# A helical minibinder on a bacterial response regulator

The surface covered by the binder comprised a helix, a neighbouring strand and the loop between them, with nonpolar side chains lying among charged ones. It belonged to a two-component system response regulator from unclassified Chloroflexota.

Target sequence: MRAHRRAARDRDHPSPDLGYPRDRMPDPLNGPAKRVVIGEDDEPIAVLLRDAINDQPGYQAVVVADGRKALDGARDGHPDLLILDIMMPGLSGFEVYDRIRADAATATLPVLFISAAVDHFAEDFLRRGITDVIAKPFELNDVLDRVRAICPPAA

Starting minibinder, 64 residues: DEELEMMEKIFKENLERYLEVRKKIESHKNKHDEEYEELIEELEFYKDIAIFFFIRVIKKRSSQ

Predicted starting complex, target first:
Amino acid sequence: MRAHRRAARDRDHPSPDLGYPRDRMPDPLNGPAKRVVIGEDDEPIAVLLRDAINDQPGYQAVVVADGRKALDGARDGHPDLLILDIMMPGLSGFEVYDRIRADAATATLPVLFISAAVDHFAEDFLRRGITDVIAKPFELNDVLDRVRAICPPAA
Amino acid sequence: DEELEMMEKIFKENLERYLEVRKKIESHKNKHDEEYEELIEELEFYKDIAIFFFIRVIKKRSSQ
């Protein structure tokens, strides 16, 4: 069982048997790290989220502070999860989301919103069928639990 | 939490209805007949319920 070897693959990495086909981080107890892109322009919140997720076994997170970079990260970085604030320079989180869902290459990418003013944006979430939302202010453990639920670490 | 689970269920059911009615509205040809007006009223009904429970679900999760 443990010997599920892909001995035939030696390039950068195949589609991993345990997750997205990205740069692999060898970990004999876990598969390749799940990659998270965080679109958040409030630096204290961005750093808090990044550091907290990076401290979790099996995860790797990066932060971008504008919506265009978040969209580029989703397309080019091939992440396992995109965490978005709504209000960002460039593209809003909803504009990023709409473009992600419209592109077949990223249409199924899980997205978690972390948002202030949930009341104000409720109809925008509803219209898109978005249910993975955490309100600001948040408890950090709630975010980490949701990340693990949406994007479980590789077995 | 039984209360959170109940609110989530109500939210999801009304979101589904809202999306269904929206599709019917988008395909409805005569924007001046009684059926169209009934669809608009139905849409607003499900929207109001879905938003009410969406906000409460999100806030309850965040306060736990």

All structures and outcomes here were computed, and no affinity was measured.

In the starting model, the binder's first helix laid Phe11, Leu15 and Tyr18 against target Leu126. Its second helix ran from Lys47, paired with target Glu123, to Ser62, hydrogen-bonded to the backbone of target Ala135. Each variant was made from the best design so far, the incumbent, and compared with it.

## R61I

In the R61I variant, predicted recognition of the target was poorer. Arg61, on the binder's second helix, lay near the like charge of target Arg146, yet isoleucine left the binder without a reliable placement. The contacts did not explain why removing an apparent repulsion hurt.

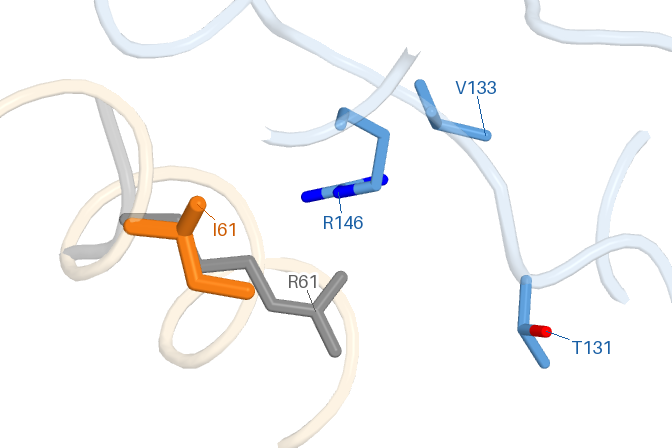
R61I beside target Thr131, Val133 and Arg146, with the old side chain gray, the new one orange and target residues blue. These views use one predicted model apiece and draw its polar contacts as dashes; only those that persist from model to model count as bonds in the text.

## K47Y

The computed binding verdict on K47Y was unfavourable. Binder Lys47 had rested against target Glu123 in a salt bridge, which neutral tyrosine could not form. No dependable complex emerged, suggesting that the charge pair helped to locate the second helix.

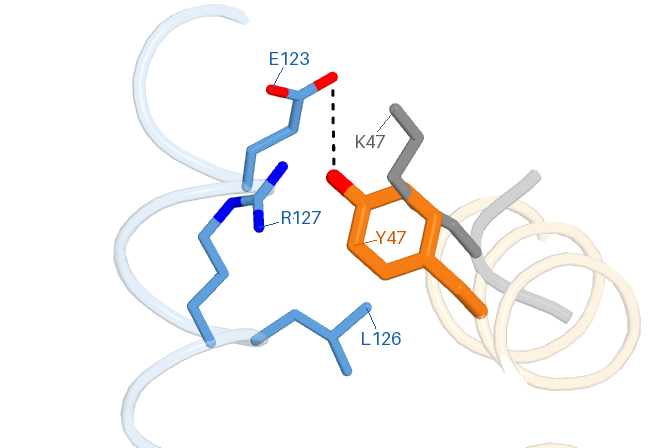
K47Y with target Glu123, Leu126 and Arg127.

## Q64K

Once Q64K was made, the modelled interaction was essentially preserved. The binder's last residue only grazed target Glu139 and Asp142, whether as glutamine or lysine. A chain end was perhaps too mobile to profit from complementary charge, and Gln64 stayed.

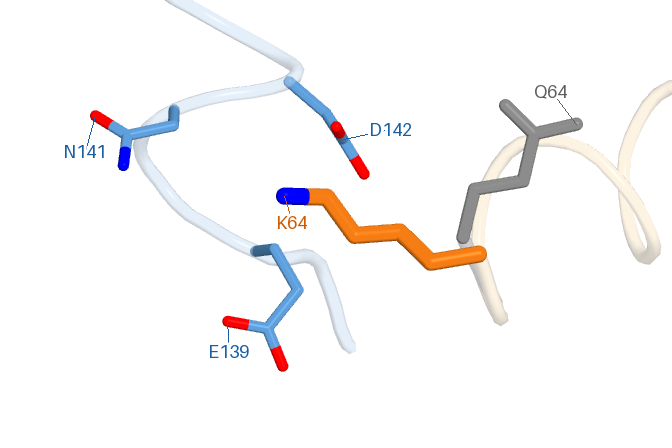
Q64K with target Glu139, Asn141 and Asp142.

## A50K

According to the prediction, the A50K variant bound worse than the incumbent. Ala50, on the binder's second helix, had touched target Leu126, whereas the lysine variant could not be placed with confidence. A long, charged side chain probably suited this nonpolar spot poorly.

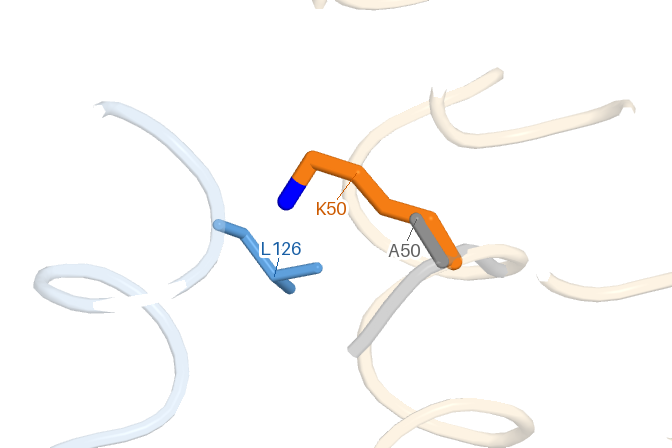
A50K with target Leu126.

## I55Y

In the I55Y variant, modelled recognition was weaker. Ile55, on the binder's second helix, had lain against target Asp119 and Ala122. With tyrosine the docking became uncertain, possibly because the ring needed more room than the target helix allowed.

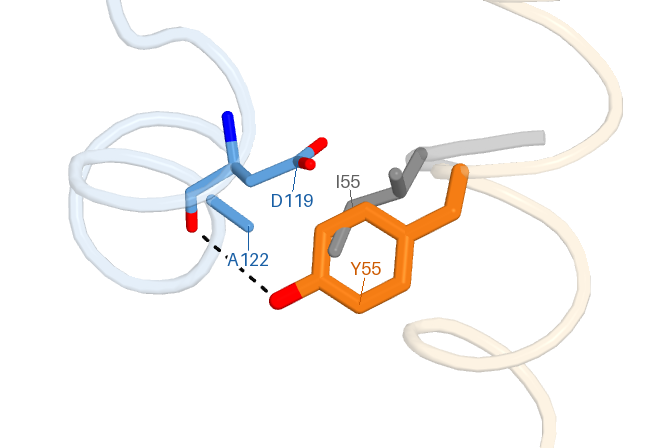
I55Y with target Asp119 and Ala122.

## I55L

For I55L, the verdict was improved predicted binding. Binder Leu55 kept the contact with target Asp119 and exchanged Ala122 for Val118, while binder Tyr18 gained contact with target Arg127. The salt bridge from binder Lys59 to target Asp119 disappeared, as did the hydrogen bond from binder Ser62 to target Ala135.

Leucine matches isoleucine in size but branches farther from the backbone, and a better nonpolar fit may have outweighed the polar losses. This variant displaced the starting design as the incumbent.

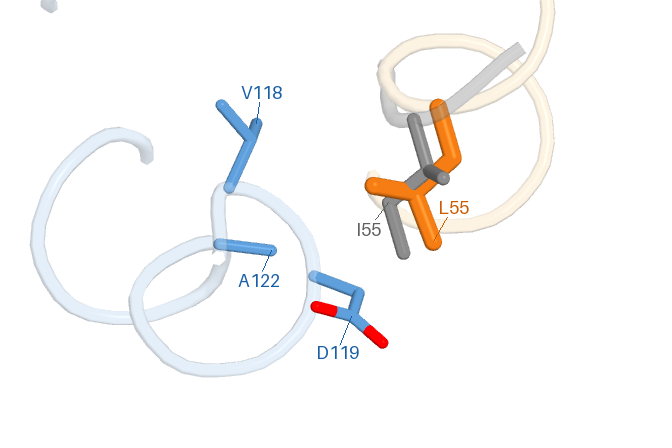
I55L with target Val118, Asp119 and Ala122.

## F54M

With F54M in place, the computed interaction held about level. Phe54, on the binder's second helix, had touched target Val118, Ala122, Phe125, Leu126 and Val133. Methionine retained only Ala122, although binder Lys47 gained contact with target Leu126. The contacts did not account for this tolerance, and Phe54 was retained.

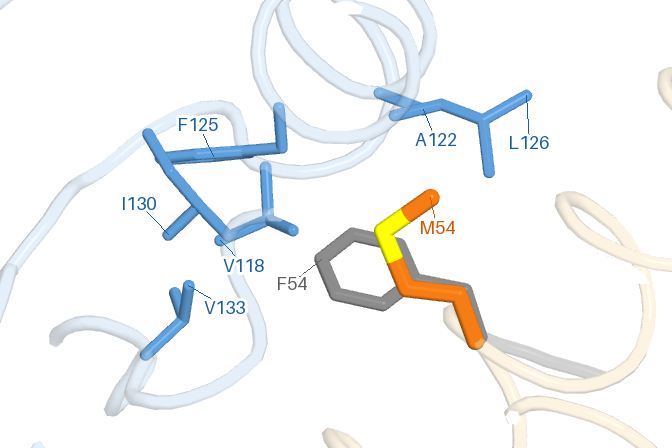
F54M with target Val118, Ala122, Phe125, Leu126, Ile130 and Val133.

## L55A

The L55A variant was predicted to bind far worse than the incumbent. Binder Leu55 had reached target Val118 and Asp119, and shortening it to alanine left no trustworthy arrangement. Taken with the tyrosine result, this suggested a site suited to a medium-sized aliphatic side chain.

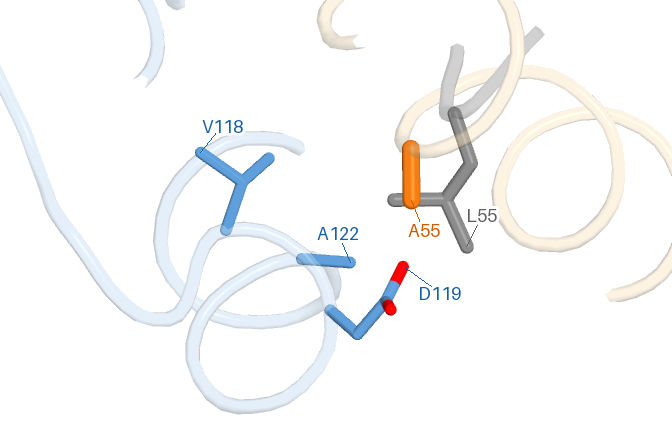
L55A with target Val118, Asp119 and Ala122.

## L19V

In the L19V variant, computed recognition was far poorer. Leu19, on the binder's first helix, had leaned against target Arg127, but with valine the binder's position was unresolved. Valine is shorter and less favourable in helices, and either property could have contributed.

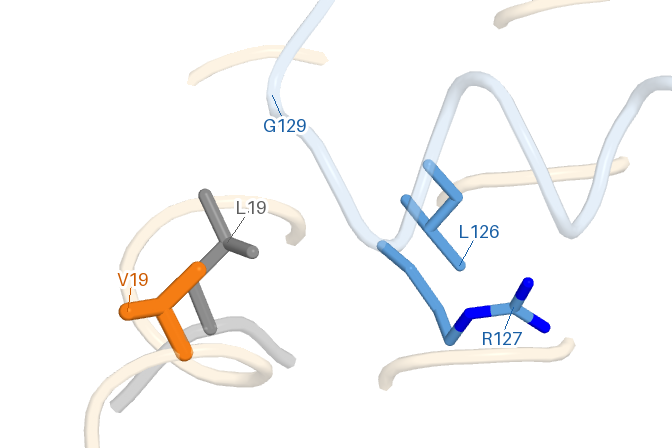
L19V with target Leu126, Arg127 and Gly129.

## S62Q

The modelled binding verdict on S62Q was an improvement. Ser62, near the end of the binder's second helix, no longer had a steady partner. Glutamine lay against target Ile134 and Ala135 and hydrogen-bonded to the latter's backbone, plausibly because it could span the gap to the strand.

Binder Arg61 also gained a hydrogen bond to the backbone of target Thr131, and binder Ser63 bonded to target Asp142 through both backbone and side chain. Binder Ile58 lost touch with target Val118 and Ala135. The replacement was carried forward.

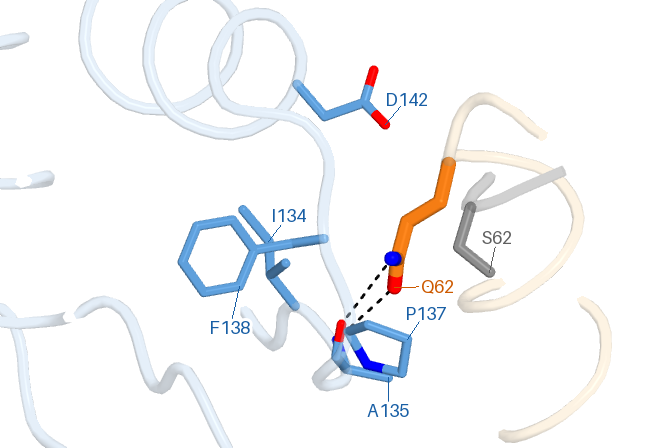
S62Q with target Ile134, Ala135, Pro137, Phe138 and Asp142.

## N30D

Once N30D was made, the predicted interaction remained much as in the incumbent. Neither residue at this binder loop position steadily touched the target, which probably explained the indifference. Elsewhere, binder Tyr18 gained a hydrogen bond to target Glu123, and binder Leu15 parted from target Gly129. Asn30 stayed.

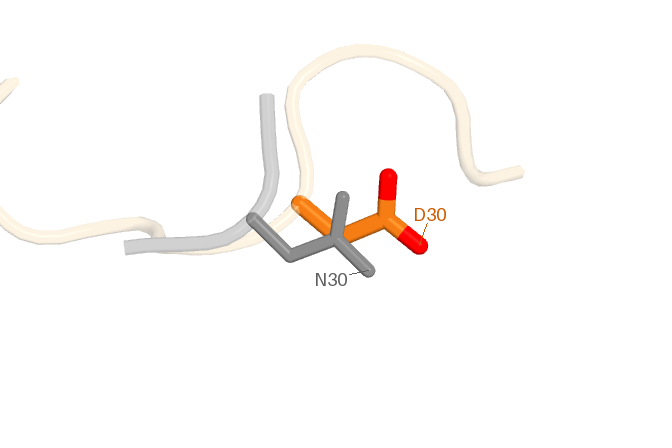
N30D, with no target residue near enough to be drawn.

## M7L

According to the prediction, the M7L variant bound better than the incumbent. Position 7, on the binder's first helix, made no lasting target contact before or after, and binder Leu15 lost its contact with target Gly129. The interface thus offered no explanation, although leucine may have steadied the binder's own fold. Leu7 was adopted.

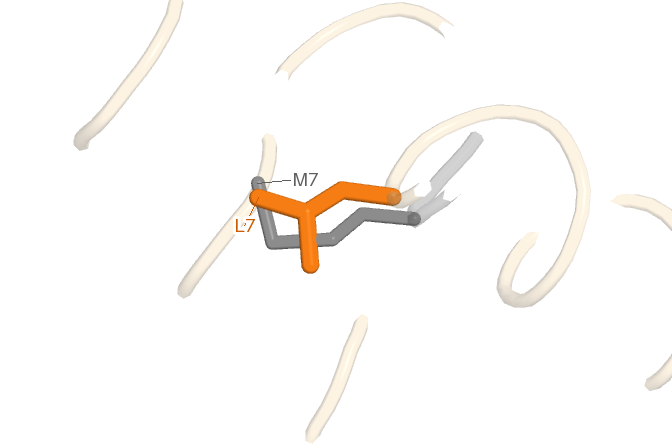
M7L, with no target residue within drawing range.

## R22L

In the R22L variant, predicted recognition was better. Arg22, on the binder's first helix, had pressed against target Arg127, bringing like charges together. Leucine kept the contact without the charge, presumably suiting the hydrocarbon stem of the target arginine. Binder Ile51 lost contact with target Leu126, and the variant became the incumbent.

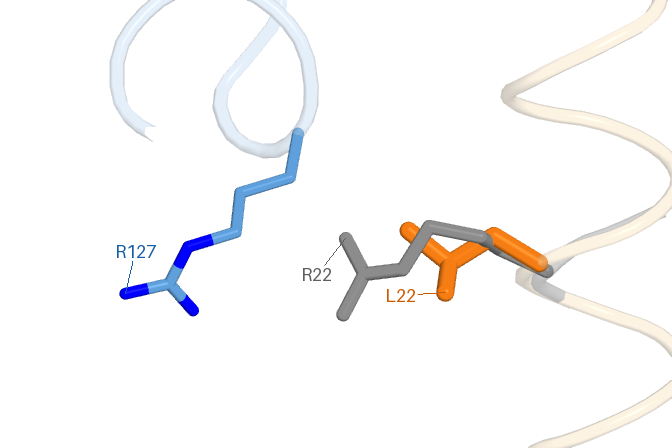
R22L with target Arg127.

## Q62S

For the reversion Q62S, the verdict was roughly steady predicted binding. Serine gave up the contacts of binder Gln62 with target Ile134 and Ala135, including the backbone hydrogen bond, and merely brushed target Asp142. Glutamine was kept, but its earlier advantage appeared to depend on the rest of the binder, which now included Leu7 and Leu22.

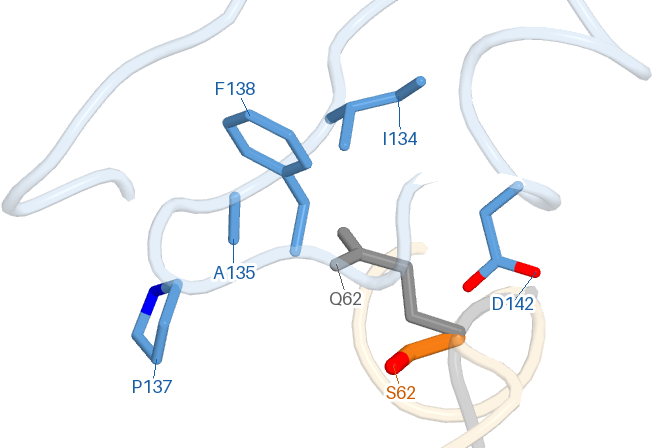
Q62S with target Ile134, Ala135, Pro137, Phe138 and Asp142.

## F11S

Once F11S was made, the modelled interaction was undermined. Binder Phe11 had covered target Leu126 and Thr131, whereas serine found no steady partner. Binder Leu15 regained target Gly129, and binder Ile51 traded target Glu123 for Leu126. These shifts apparently could not replace the ring's broad nonpolar surface.

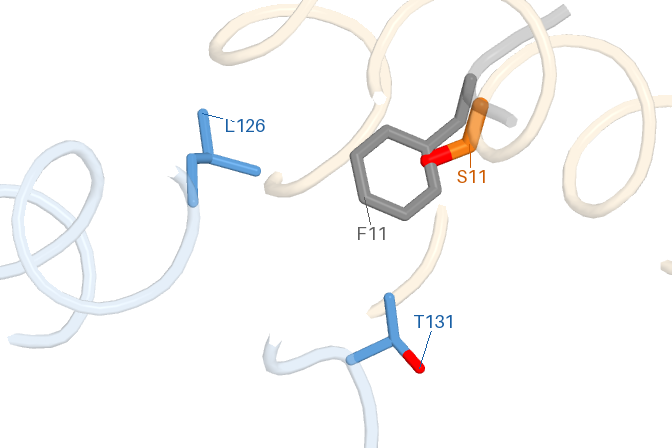
F11S with target Leu126 and Thr131.

## L22W

The L22W variant was expected to bind far worse than the incumbent. Tryptophan still touched target Arg127, as leucine had, but binder Phe11 lost contact with target Leu126. The bulky indole may have disturbed the seating of the first helix.

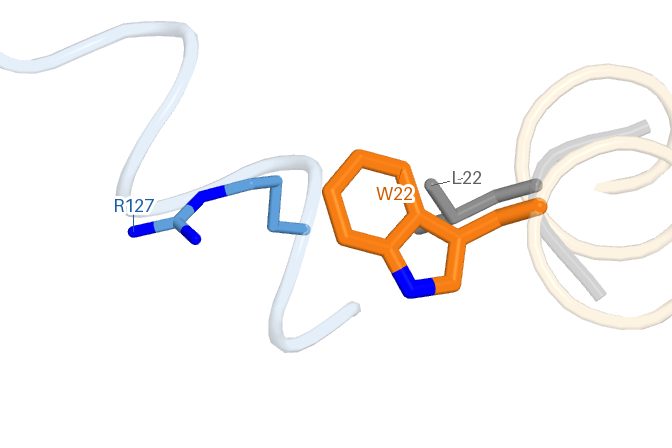
L22W with target Arg127.

## R61P

In the R61P variant, computed recognition was much poorer. Binder Arg61 had hydrogen-bonded to the backbone of target Thr131 while lying near Arg146, and proline made no stable contact. Binder Gln62 lost its contact with target Ile134 and its hydrogen bond to Ala135, and binder Phe54 parted from target Val118.

Contacts returned between binder Ile51 and target Leu126 and between binder Ile58 and target Val118, as did the salt bridge from binder Lys59 to target Asp119, but they did not compensate. Proline probably distorted the end of the second helix.

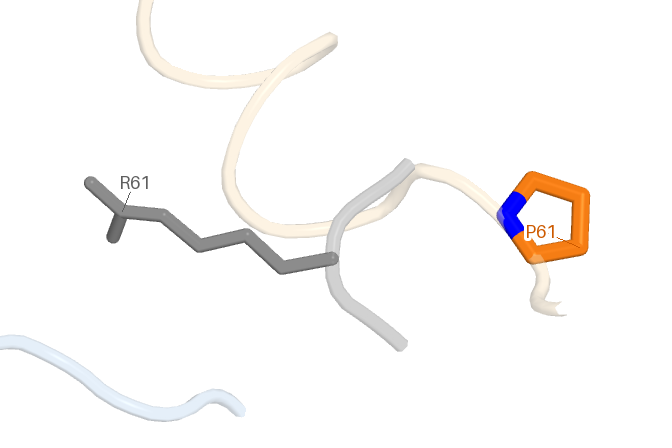
R61P, with the old binder laid onto the new pose and no target residue close enough to be drawn.

## The final design: M7L, R22L, I55L and S62Q

The best design carried these four replacements. It was predicted to bind far better than the starting design, with a confidently modelled interface.

Final sequence: DEELEMLEKIFKENLERYLEVLKKIESHKNKHDEEYEELIEELEFYKDIAIFFFLRVIKKRQSQ

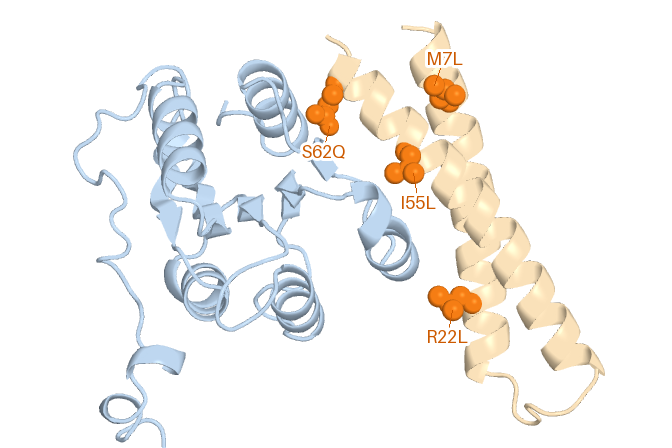
The final complex, with the target pale blue, the binder pale orange and side chains that differ from the start as orange spheres.

## What this target wanted from a binder

The predictions favoured a largely nonpolar face spanning both binder helices. On the first, Phe11, Leu15 and Tyr18 covered target Leu126, with the aromatic ring preferred to serine at position 11. Leucines at binder positions 19 and 22 suited target Arg127, and leucine was also favoured at position 7, outside the interface.

On the second helix, Ile51, Phe54, Leu55 and Ile58 covered the patch around target Val118, Ala122 and Val133. Binder position 55 did best with leucine, whereas position 54 tolerated methionine despite the ring's many contacts. Among polar binder residues, the predictions favoured Lys47 opposite target Glu123 and Arg61 near target Thr131. Binder Gln62, reaching the target strand, helped in one background but was dispensable in a later one.

The predictions disfavoured large aromatic residues at binder positions 22, 47 and 55, shortened side chains at 11, 19 and 55, lysine at 50, and isoleucine or proline at 61.